# Changing a nanobody against a Cellulomonas luciferase-like protein

The target was a luciferase-like domain-containing protein from Cellulomonas, possibly just one domain of it.

Target sequence: MSYAIIGGQPASFAPLVDLYREAYAASTRPGRPAEPHVSVAGIGFVADDGRAARDLFYPYWHESMRRIASERGFAQPNRIAFEAQSARGGAFFVGHPEEVAERVVALHAVLGHDRQAFQMDLSGVPQRESMHAIELLGTRVAPLVREALGA

Starting nanobody (VHH), numbered sequentially along the chain: QVQLVETGGGLVQAGGSLRLSCAASGSTSRINAMGWFRQAPGKEREFVATITRSDDNTYYADSVKGRFTISRDNGKNMVYLQMHSLKPEDTAIYYCAAVTLFEFFIFREKLYWGQGTQVTVSS

Predicted starting complex, target first:
Amino acid sequence: MSYAIIGGQPASFAPLVDLYREAYAASTRPGRPAEPHVSVAGIGFVADDGRAARDLFYPYWHESMRRIASERGFAQPNRIAFEAQSARGGAFFVGHPEEVAERVVALHAVLGHDRQAFQMDLSGVPQRESMHAIELLGTRVAPLVREALGA
Amino acid sequence: QVQLVETGGGLVQAGGSLRLSCAASGSTSRINAMGWFRQAPGKEREFVATITRSDDNTYYADSVKGRFTISRDNGKNMVYLQMHSLKPEDTAIYYCAAVTLFEFFIFREKLYWGQGTQVTVSS
């Protein structure tokens, strides 16, 4: 089961994950895996410095959301909403490697998900910064998460 | 439902100081950030400063950086904007704002506004 969490409070997905696991445990479908698999995807961006990550990502996030909000009639994006979502408890994993890893571990403590994915390719983020973020995810964030979870 | 009440606006000489306060009440448990916007006559409302609930992370508009300081109390329901070195260009209605994180299936935050408090900086 995959959950895309691009806003709101990610911890609020816990009842849905619990319901999925309960239904999976009751299922007798032939050929199913022995254990349910839960994946969570969200917005993420990593840089060496947390304030730099948020400041770099914000204008690209803002432009993407401005267009969507205008087309869908949603509230216009603003800086206070972005900062709220990028803080602890929010849906955006935007920061330096240690704070991003901490937020993944905190969400794992609530949801118990098996995979965390990030969407970072919003509205033309420069390739150099995107490639560096991918490098940091693999070399810094992933090892920190594995260490915290005992893997 | 969140209610925001600003106090502390007024008239001040250029170079002076003011402190704005904002009290949040109602369903405040989901507030993840509070902050300040302002609107000068004939201009669009612009962001001033924000502080996050959990991290005490702050962010300032370039026009106020180094002059304004945002802070909050231990209860996380009061936010202050300490303004120093005020300029006539800071004259505006200042609005407190709060963002609550809701509904993981509806991809939008809920933004609450106070009534506004006038700040006037005379030359």
């Amino acid at each position: 089961m995959s959950y895309a969490i691009i806003g709101g409070q990610p911890a609020s997905f816990a009842p849905l994950v619990d319901l999925y696991r309960e239904a999976y445990a009751a299922s007798t479908r032939p050929g199913r895996p022995a254990e349910p698999h839960v994946s969570v995807a969200g917005i993420g961006f990593v840089a060496d410095d947390g304030r730099a990550a948020r400041d770099l990502f914000y204008p690209y996030w803002h432009e993407s959301m401005r267009r969507i909000a205008s087309e869908r009639g949603f509230a216009q994006p603003n800086r206070i909403a972005f900062e709220a979502q990028s803080a602890r408890g929010g849906a955006f994993f935007v920061g330096h490697p240690e704070e991003v890893a901490e937020r993944v571990v905190a969400l794992h403590a609530v949801l118990g998900h098996d995979r965390q994915a990030f969407q970072m390719d919003l509205s033309g983020v420069p390739q150099r910064e995107s490639m560096h973020a991918i490098e940091l995810l693999g070399t810094r964030v992933a090892p920190l998460v594995r260490e915290a979870l005992g893997a | 439902q969140v209610q925001l009440v600003e106090t502390g606006g007024g008239l001040v000489q250029a170079g002076g100081s003011l402190r704005l306060s904002c009290a949040a009440s109602g369903s405040t448990s989901r507030i993840n950030a509070m902050g300040w916007f302002r609107q000068a006559p004939g201009k669009e409302r612009e962001f001033v400063a924000t502080i996050t609930r959990s991290d005490d992370n702050t962010y300032y508009a370039d026009s106020v950086k180094g002059r304004f300081t945002i802070s909050r109390d231990n209860g996380k329901n009061m936010v202050y904007l300490q303004m120093h070195s005020l300029k006539p260009e800071d004259t505006a209605i200042y609005y407190c704002a709060a963002v609550t994180l809701f509904e993981f299936f509806i991809f939008r935050e809920k933004l609450y506004w106070g009534q506004g408090t006038q700040v006037t900086v005379s030359s």

All structures and binding outcomes described here were predicted by computer, not measured.

## 1. L101H

The first mutant changed binder L101, a CDR3 leucine resting against target Q9 and Q85, to histidine. Carrying L101H, the binder was predicted to bind less well than its parent, the starting design. It could not be placed reliably on the target. A flat, polar ring may have been a poor substitute for leucine's branched hydrocarbon.

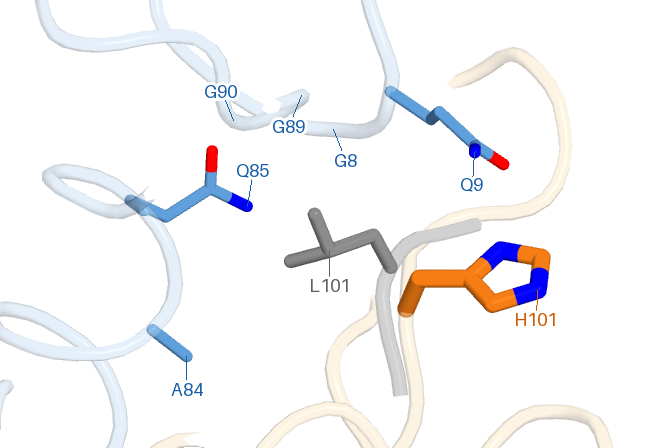
L101H near target Q9, A84 and Q85, with the old side chain in gray, the new one in orange and target residues in blue. Each close-up shows one of several predicted models, with close polar atoms joined by dashes; the text goes by what most predictions agree on, which may be fewer bonds.

## 2. N57M

Binder N57, in CDR2, only grazed target R51 and R54 before becoming methionine. Where N57M was made, the predicted affinity slipped. No dependable bound arrangement emerged. Methionine added length but little capacity for hydrogen bonding, which probably suited these charged surroundings poorly.

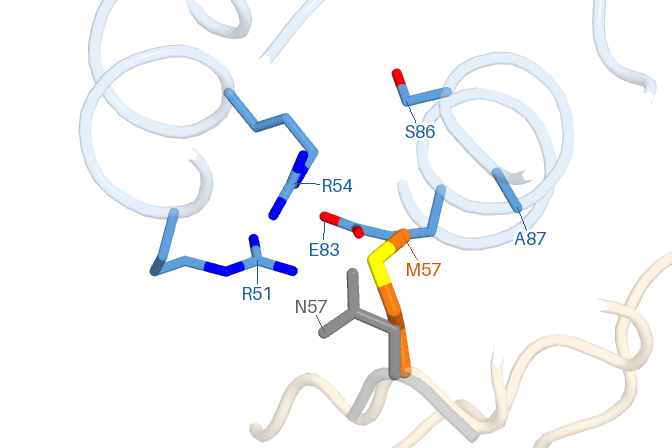
N57M with target R51, R54, E83 and S86.

## 3. L101D

This change put aspartate in place of binder L101, the leucine lying against target Q9 and Q85. The L101D mutant was expected to bind more weakly than the parent. Its position on the target was uncertain. Aspartate offers less nonpolar surface, and its charge is costly to shield from water, so either property could have been responsible.

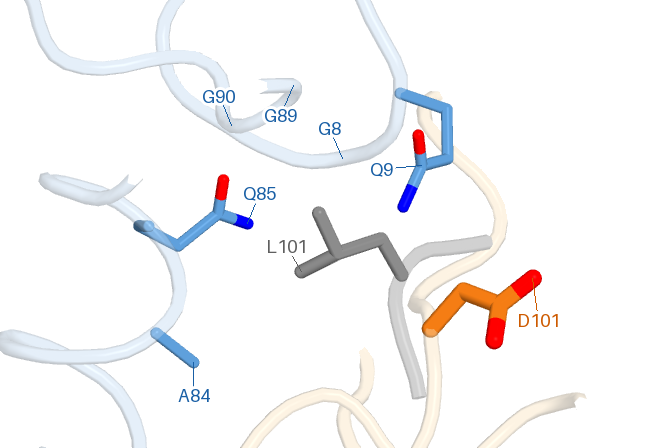
L101D with target G8, Q9, A84 and Q85.

## 4. A97F

Binder A97, at the base of CDR3 and in marginal contact with target I80, became phenylalanine. The mutant's computed affinity was lower than the parent's. No trustworthy complex was obtained. Although a large ring might seem a natural partner for isoleucine, there may have been no room for one at the foot of the loop.

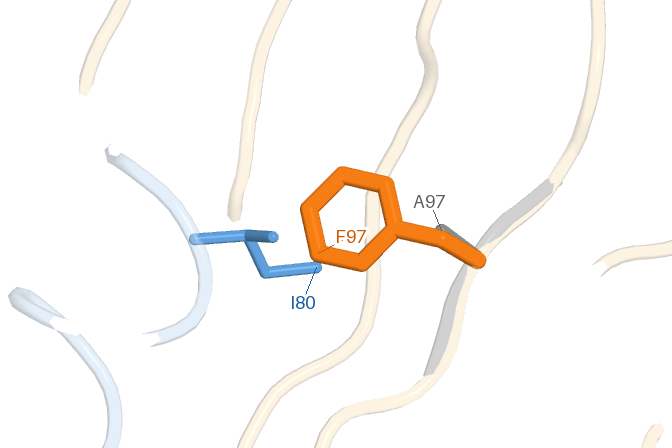
A97F beside target I80, with the mutant superimposed on the parent's pose.

## 5. E109P

In CDR3, binder E109 lay against target Q85 and formed a hydrogen bond with it. It was changed to proline. The prediction for E109P was a binder likely looser than the parent. Its binding mode remained unresolved. The change removed a hydrogen-bonding group, but proline also restricts the backbone and lacks an amide hydrogen, so it may have distorted the loop.

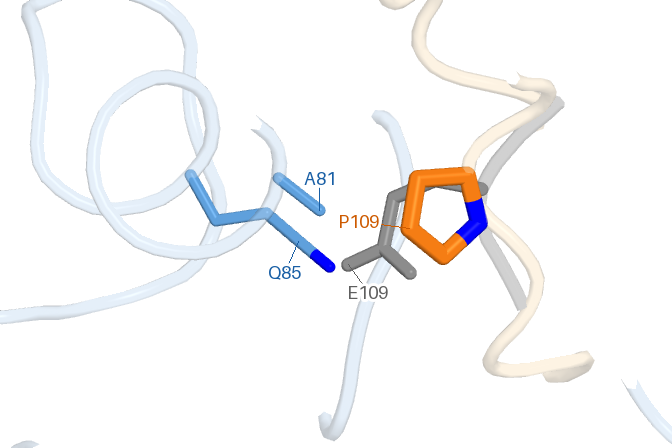
E109P with target A81 and Q85.

## 6. T52V

Binder T52, in CDR2, sat against target E83 and A87 and was replaced by valine. With T52V, the binder was impaired in predicted binding. It found no convincing placement. Valine is nearly threonine's shape, with a methyl for the hydroxyl, suggesting that polarity mattered here, although T52 had shown no hydrogen bond to the target.

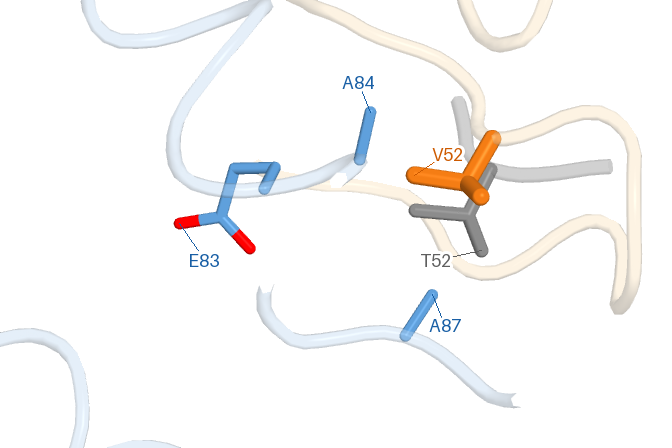
T52V with target E83, A84 and A87.

## 7. Y59W

Binder Y59, in CDR2, contacted target R51, R79 and E83 and hydrogen-bonded to R79. It became tryptophan. Once Y59W was made, the modelled affinity fell. The complex could not be predicted with confidence. Tryptophan kept the aromatic character but was bulkier and lacked the hydroxyl, plausibly spoiling the fit among these charged residues.

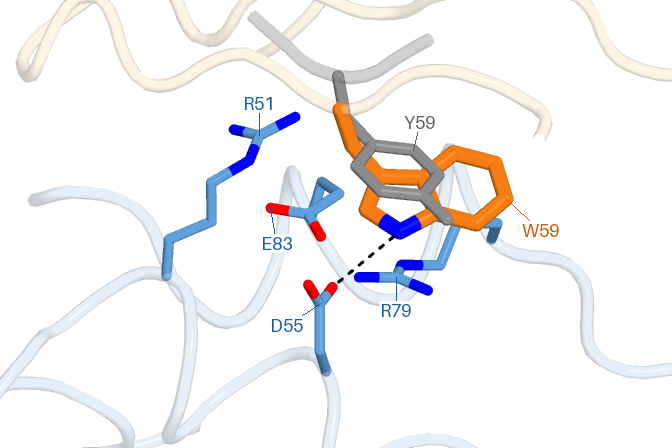
Y59W with target R51, D55, R79 and E83.

## 8. L111Q

Near the end of CDR3, binder L111 just brushed target N78 and I80. It was changed to glutamine. The L111Q mutant was expected to show stronger binding than the parent.

Binder Q111 rested against target A75 and hydrogen-bonded to N78 and the backbone of Q76. An amide probably suited this loop's polar groups better than leucine had. Elsewhere, binder S54 met target R88 and the backbone of binder L101 bonded to target Q9, while binder N32 lost its hydrogen bond to the target's A84 backbone. This mutant became the parent.

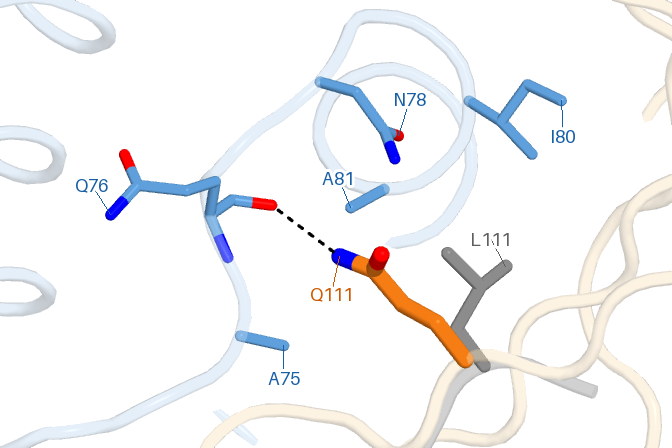
L111Q with target A75, Q76, N78 and I80.

## 9. L101M

In the new parent, binder L101 touched target G8, Q9, A84 and Q85, and its backbone hydrogen-bonded to Q9. It became methionine. This mutant's affinity appeared lower than the parent's in the prediction.

Binder M101 kept the backbone bond and the contact with target Q85 but lost the other packing. Binder E109 also left target A81. Gains elsewhere, including a salt bridge from binder D55 to target R88, did not compensate. Leucine's branched shape seemed to matter beyond its hydrophobicity.

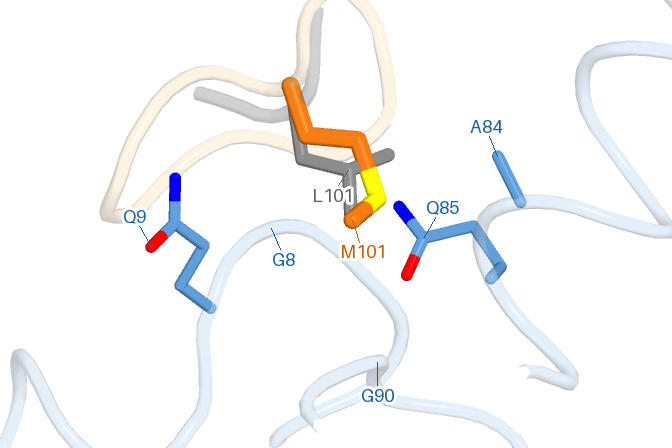
L101M with target G8, Q9, A84 and Q85.

## 10. D55S

Binder D55, in CDR2, lay against target A87 and R88 and hydrogen-bonded to the R88 backbone. It was shortened to serine. The calculation pointed to a binder much looser than the parent. No reliable docking position was found. Serine, though polar, probably lacked the reach and negative charge that suited aspartate to a place beside arginine.

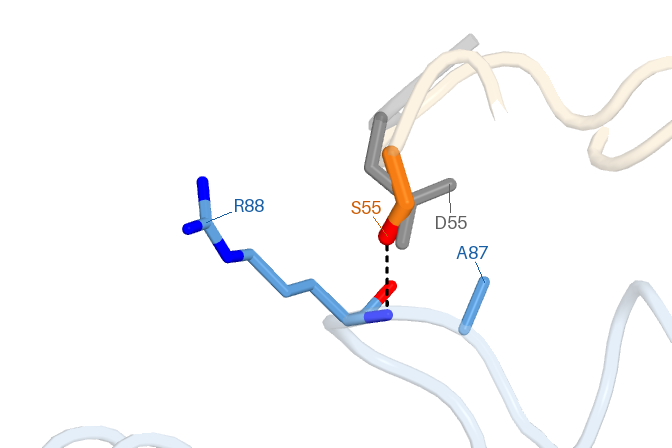
D55S with target A87 and R88.

## 11. L101Y

Tyrosine replaced binder L101, which nestled against target G8, Q9, A84 and Q85. Carrying L101Y, the binder was severely impaired in predicted binding. Where it sat on the target was unclear. The ring was probably too large, and together with histidine, aspartate and methionine it suggested a site particular about both shape and polarity.

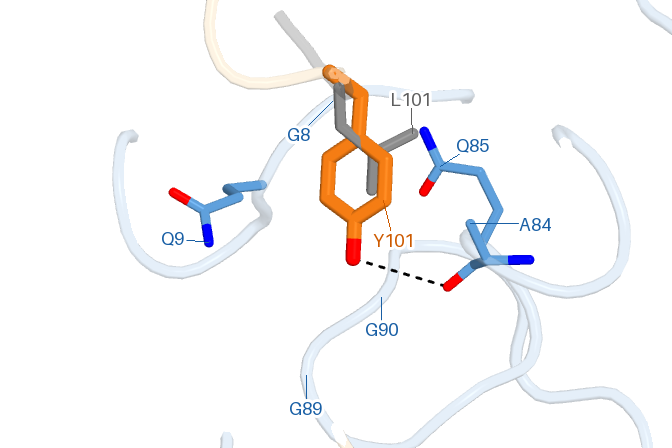
L101Y with target G8, Q9, A84 and Q85.

## 12. N57R

Binder N57, which had no consistent contact with the target in this parent, was changed to arginine. Where N57R was made, the predicted affinity climbed.

Binder R57 lay against target R54, despite their shared positive charge, and hydrogen-bonded to the backbone of target S86. In CDR3, binder E103 gained a backbone-to-backbone hydrogen bond with target Q9, and binder F104 met target F13. Methionine had also offered length, albeit in an earlier parent, so arginine's hydrogen-bonding tip was the likelier advantage. The parent now carried L111Q and N57R.

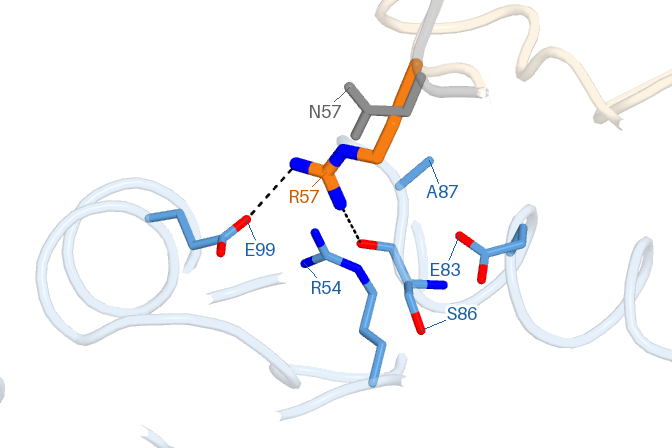
N57R with target R54, E83, S86 and A87.

## 13. D55R

This change reversed the charge of binder D55, which contacted target A87 and R88 and bonded to the latter's backbone. The D55R mutant was expected to bind far more weakly than the parent.

Binder R55 made no lasting contact. Binder S54 lost its packing and hydrogen bond with target R88, and binder T52 left target E83, although binder R57 reached target A87. Repulsion from target R88 may have contributed, but neutral serine had also fared badly, pointing to a need for aspartate itself.

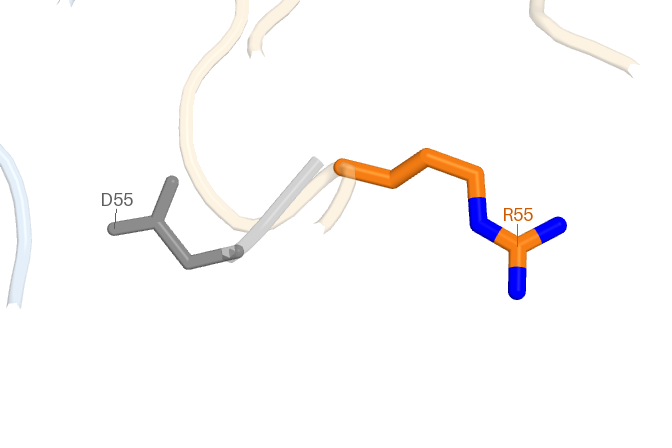
D55R, with the parent superimposed on the mutant's pose and no target residue near enough to be drawn.

## 14. M34L

Binder M34, in CDR1, made only glancing contact with target I80 and became leucine. The mutant's computed affinity was about the same as the parent's. Leucine touched target I80 just as lightly. This position usually points into a nanobody's core, where one hydrophobic residue could plausibly stand in for another. The change was not kept.

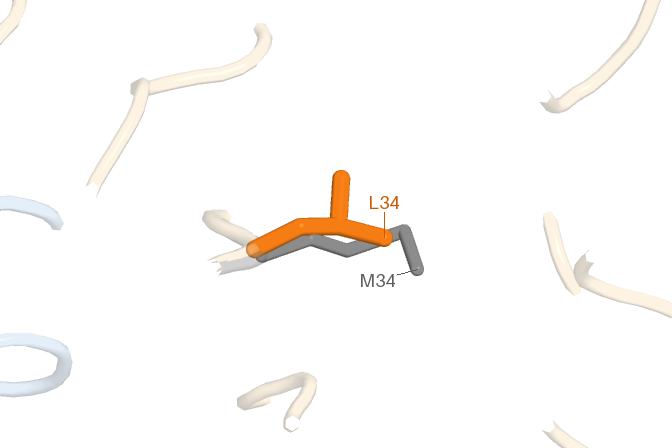
M34L, with no target residue near enough to be drawn.

## 15. V99M

In CDR3, binder V99 rested against target I80 and A81. It was lengthened to methionine. The prediction was that V99M likely bound more loosely than the parent.

Binder M99 kept those contacts and added target A84, while binder N32 and T58 gained hydrogen bonds to the target. However, binder L101 lost target A84, binder E109 lost target A81, and binder Q111 lost its bond to the target's Q76 backbone. The longer side chain seemed to have gained contact at the expense of its CDR3 neighbours.

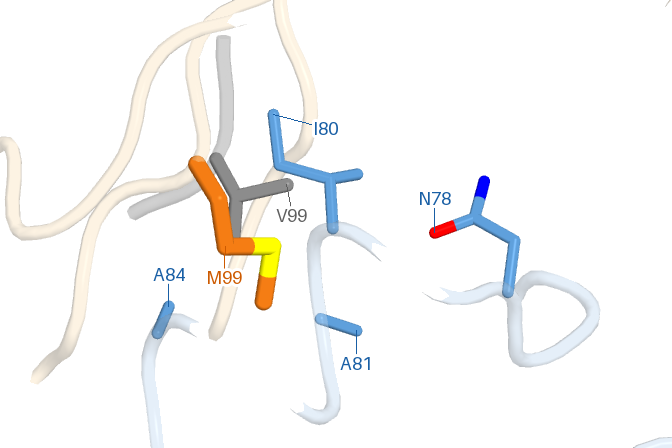
V99M with target N78, I80, A81 and A84.

## 16. G35V

Binder G35, at the end of CDR1, was only just within reach of target I80. It became valine. With G35V, the binder was greatly impaired in predicted binding. No credible bound arrangement emerged. Glycine's lack of a side chain may have left space needed by target I80 or by the nanobody's own neighbouring residues.

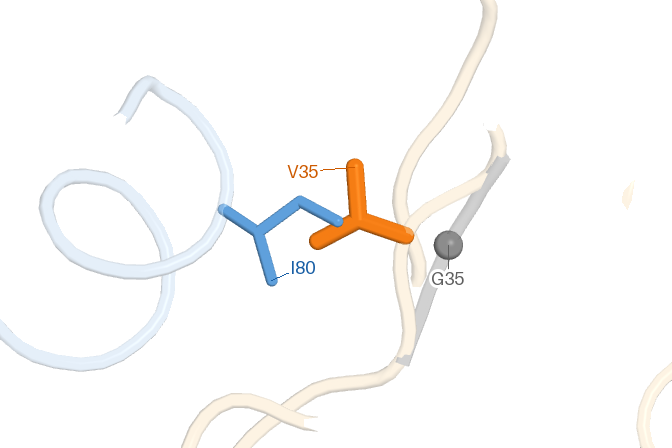
G35V beside target I80, with the mutant superimposed on the parent's pose.

## 17. G35W

The same binder glycine, lightly touching target I80, was changed to tryptophan. Where G35W was made, the modelled affinity dropped sharply. This mutant could not be positioned reliably either. As with valine, crowding was the likely cause, and the slight contact had apparently not meant there was space to fill.

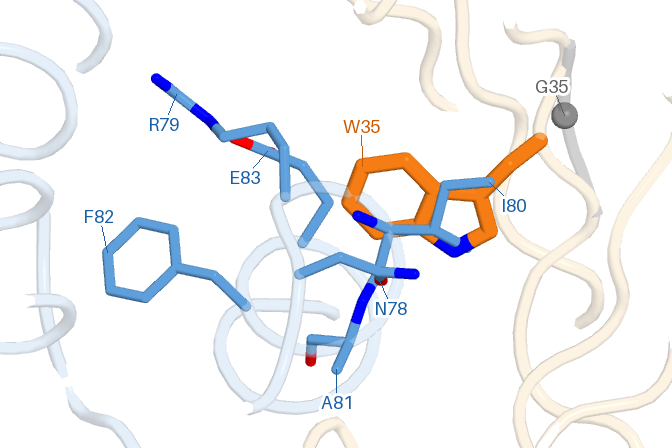
G35W with target N78 through E83, with the mutant superimposed on the parent's pose.

## 18. E109F

In this parent, binder E109 lay against target P77 and A81, without its original hydrogen bond to Q85. It became phenylalanine. The E109F mutant was expected to show stronger binding than the parent.

Binder F109 kept those contacts and extended them to target A75 and Q76, and binder F105 met target F74. Hydrogen bonds from the binder's L101 backbone to target Q9 and from binder Q111 to the target's Q76 backbone were lost. The ring probably covered this proline- and alanine-rich patch better than glutamate, without proline's backbone constraint. The change was kept.

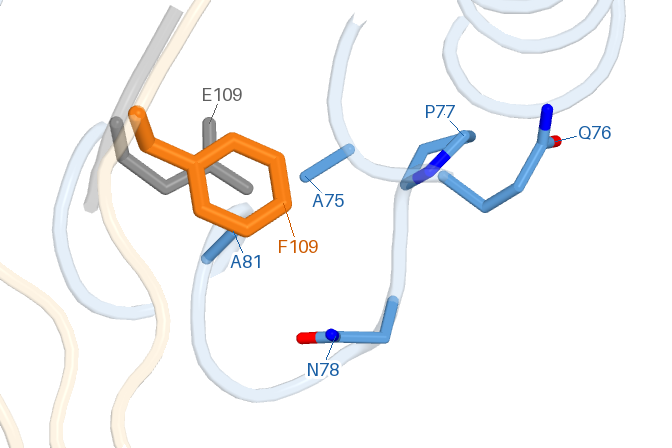
E109F with target A75, Q76, P77 and A81.

## What the predictions favored

The best design combined N57R, E109F and L111Q. It was predicted to bind far better than the starting nanobody, with a confidently modelled interface.

Final sequence: QVQLVETGGGLVQAGGSLRLSCAASGSTSRINAMGWFRQAPGKEREFVATITRSDDRTYYADSVKGRFTISRDNGKNMVYLQMHSLKPEDTAIYYCAAVTLFEFFIFRFKQYWGQGTQVTVSS

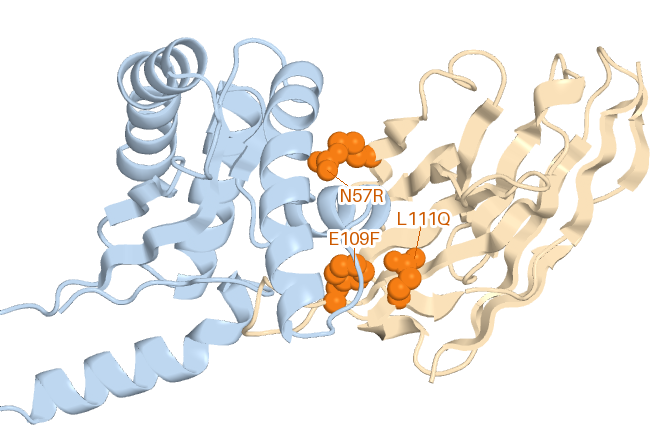
The final complex, with the target in pale blue, the binder in pale orange and the side chains that differ from the start as orange spheres.

The interface centred on the target helix from R79 to S86. Binder F37, F47, T50 and V99 surrounded target I80, while binder A33 and L101 covered target A84. Here the predictions favored keeping glycine at binder position 35, alanine at 97, valine at 99 and leucine at 101.

The target's charged residues favored polar partners in CDR2. Binder T52 and Y59 lay against target E83, with Y59 hydrogen-bonding to target D55 and R79, and binder S54 and D55 held target R88. In the final model, binder R57 formed a salt bridge with target E83 and bonded to the backbones of target E83 and S86.

Along the target loop from F74 to N78, the predictions favored an aromatic ring at binder position 109 and a hydrogen-bonding amide at 111. Binder F104 against target F13, F105 against target F74, and F107 against target M65 and I68 added nonpolar contact, though these positions were never varied.

The predictions argued against added bulk around target I80, proline at binder position 109, methionine at 57, replacing binder D55, and even similar-looking substitutes for binder T52, Y59 and L101. They favored preserving the close-fitting centre and adding contacts at its edges, with side chains matched to the local chemistry.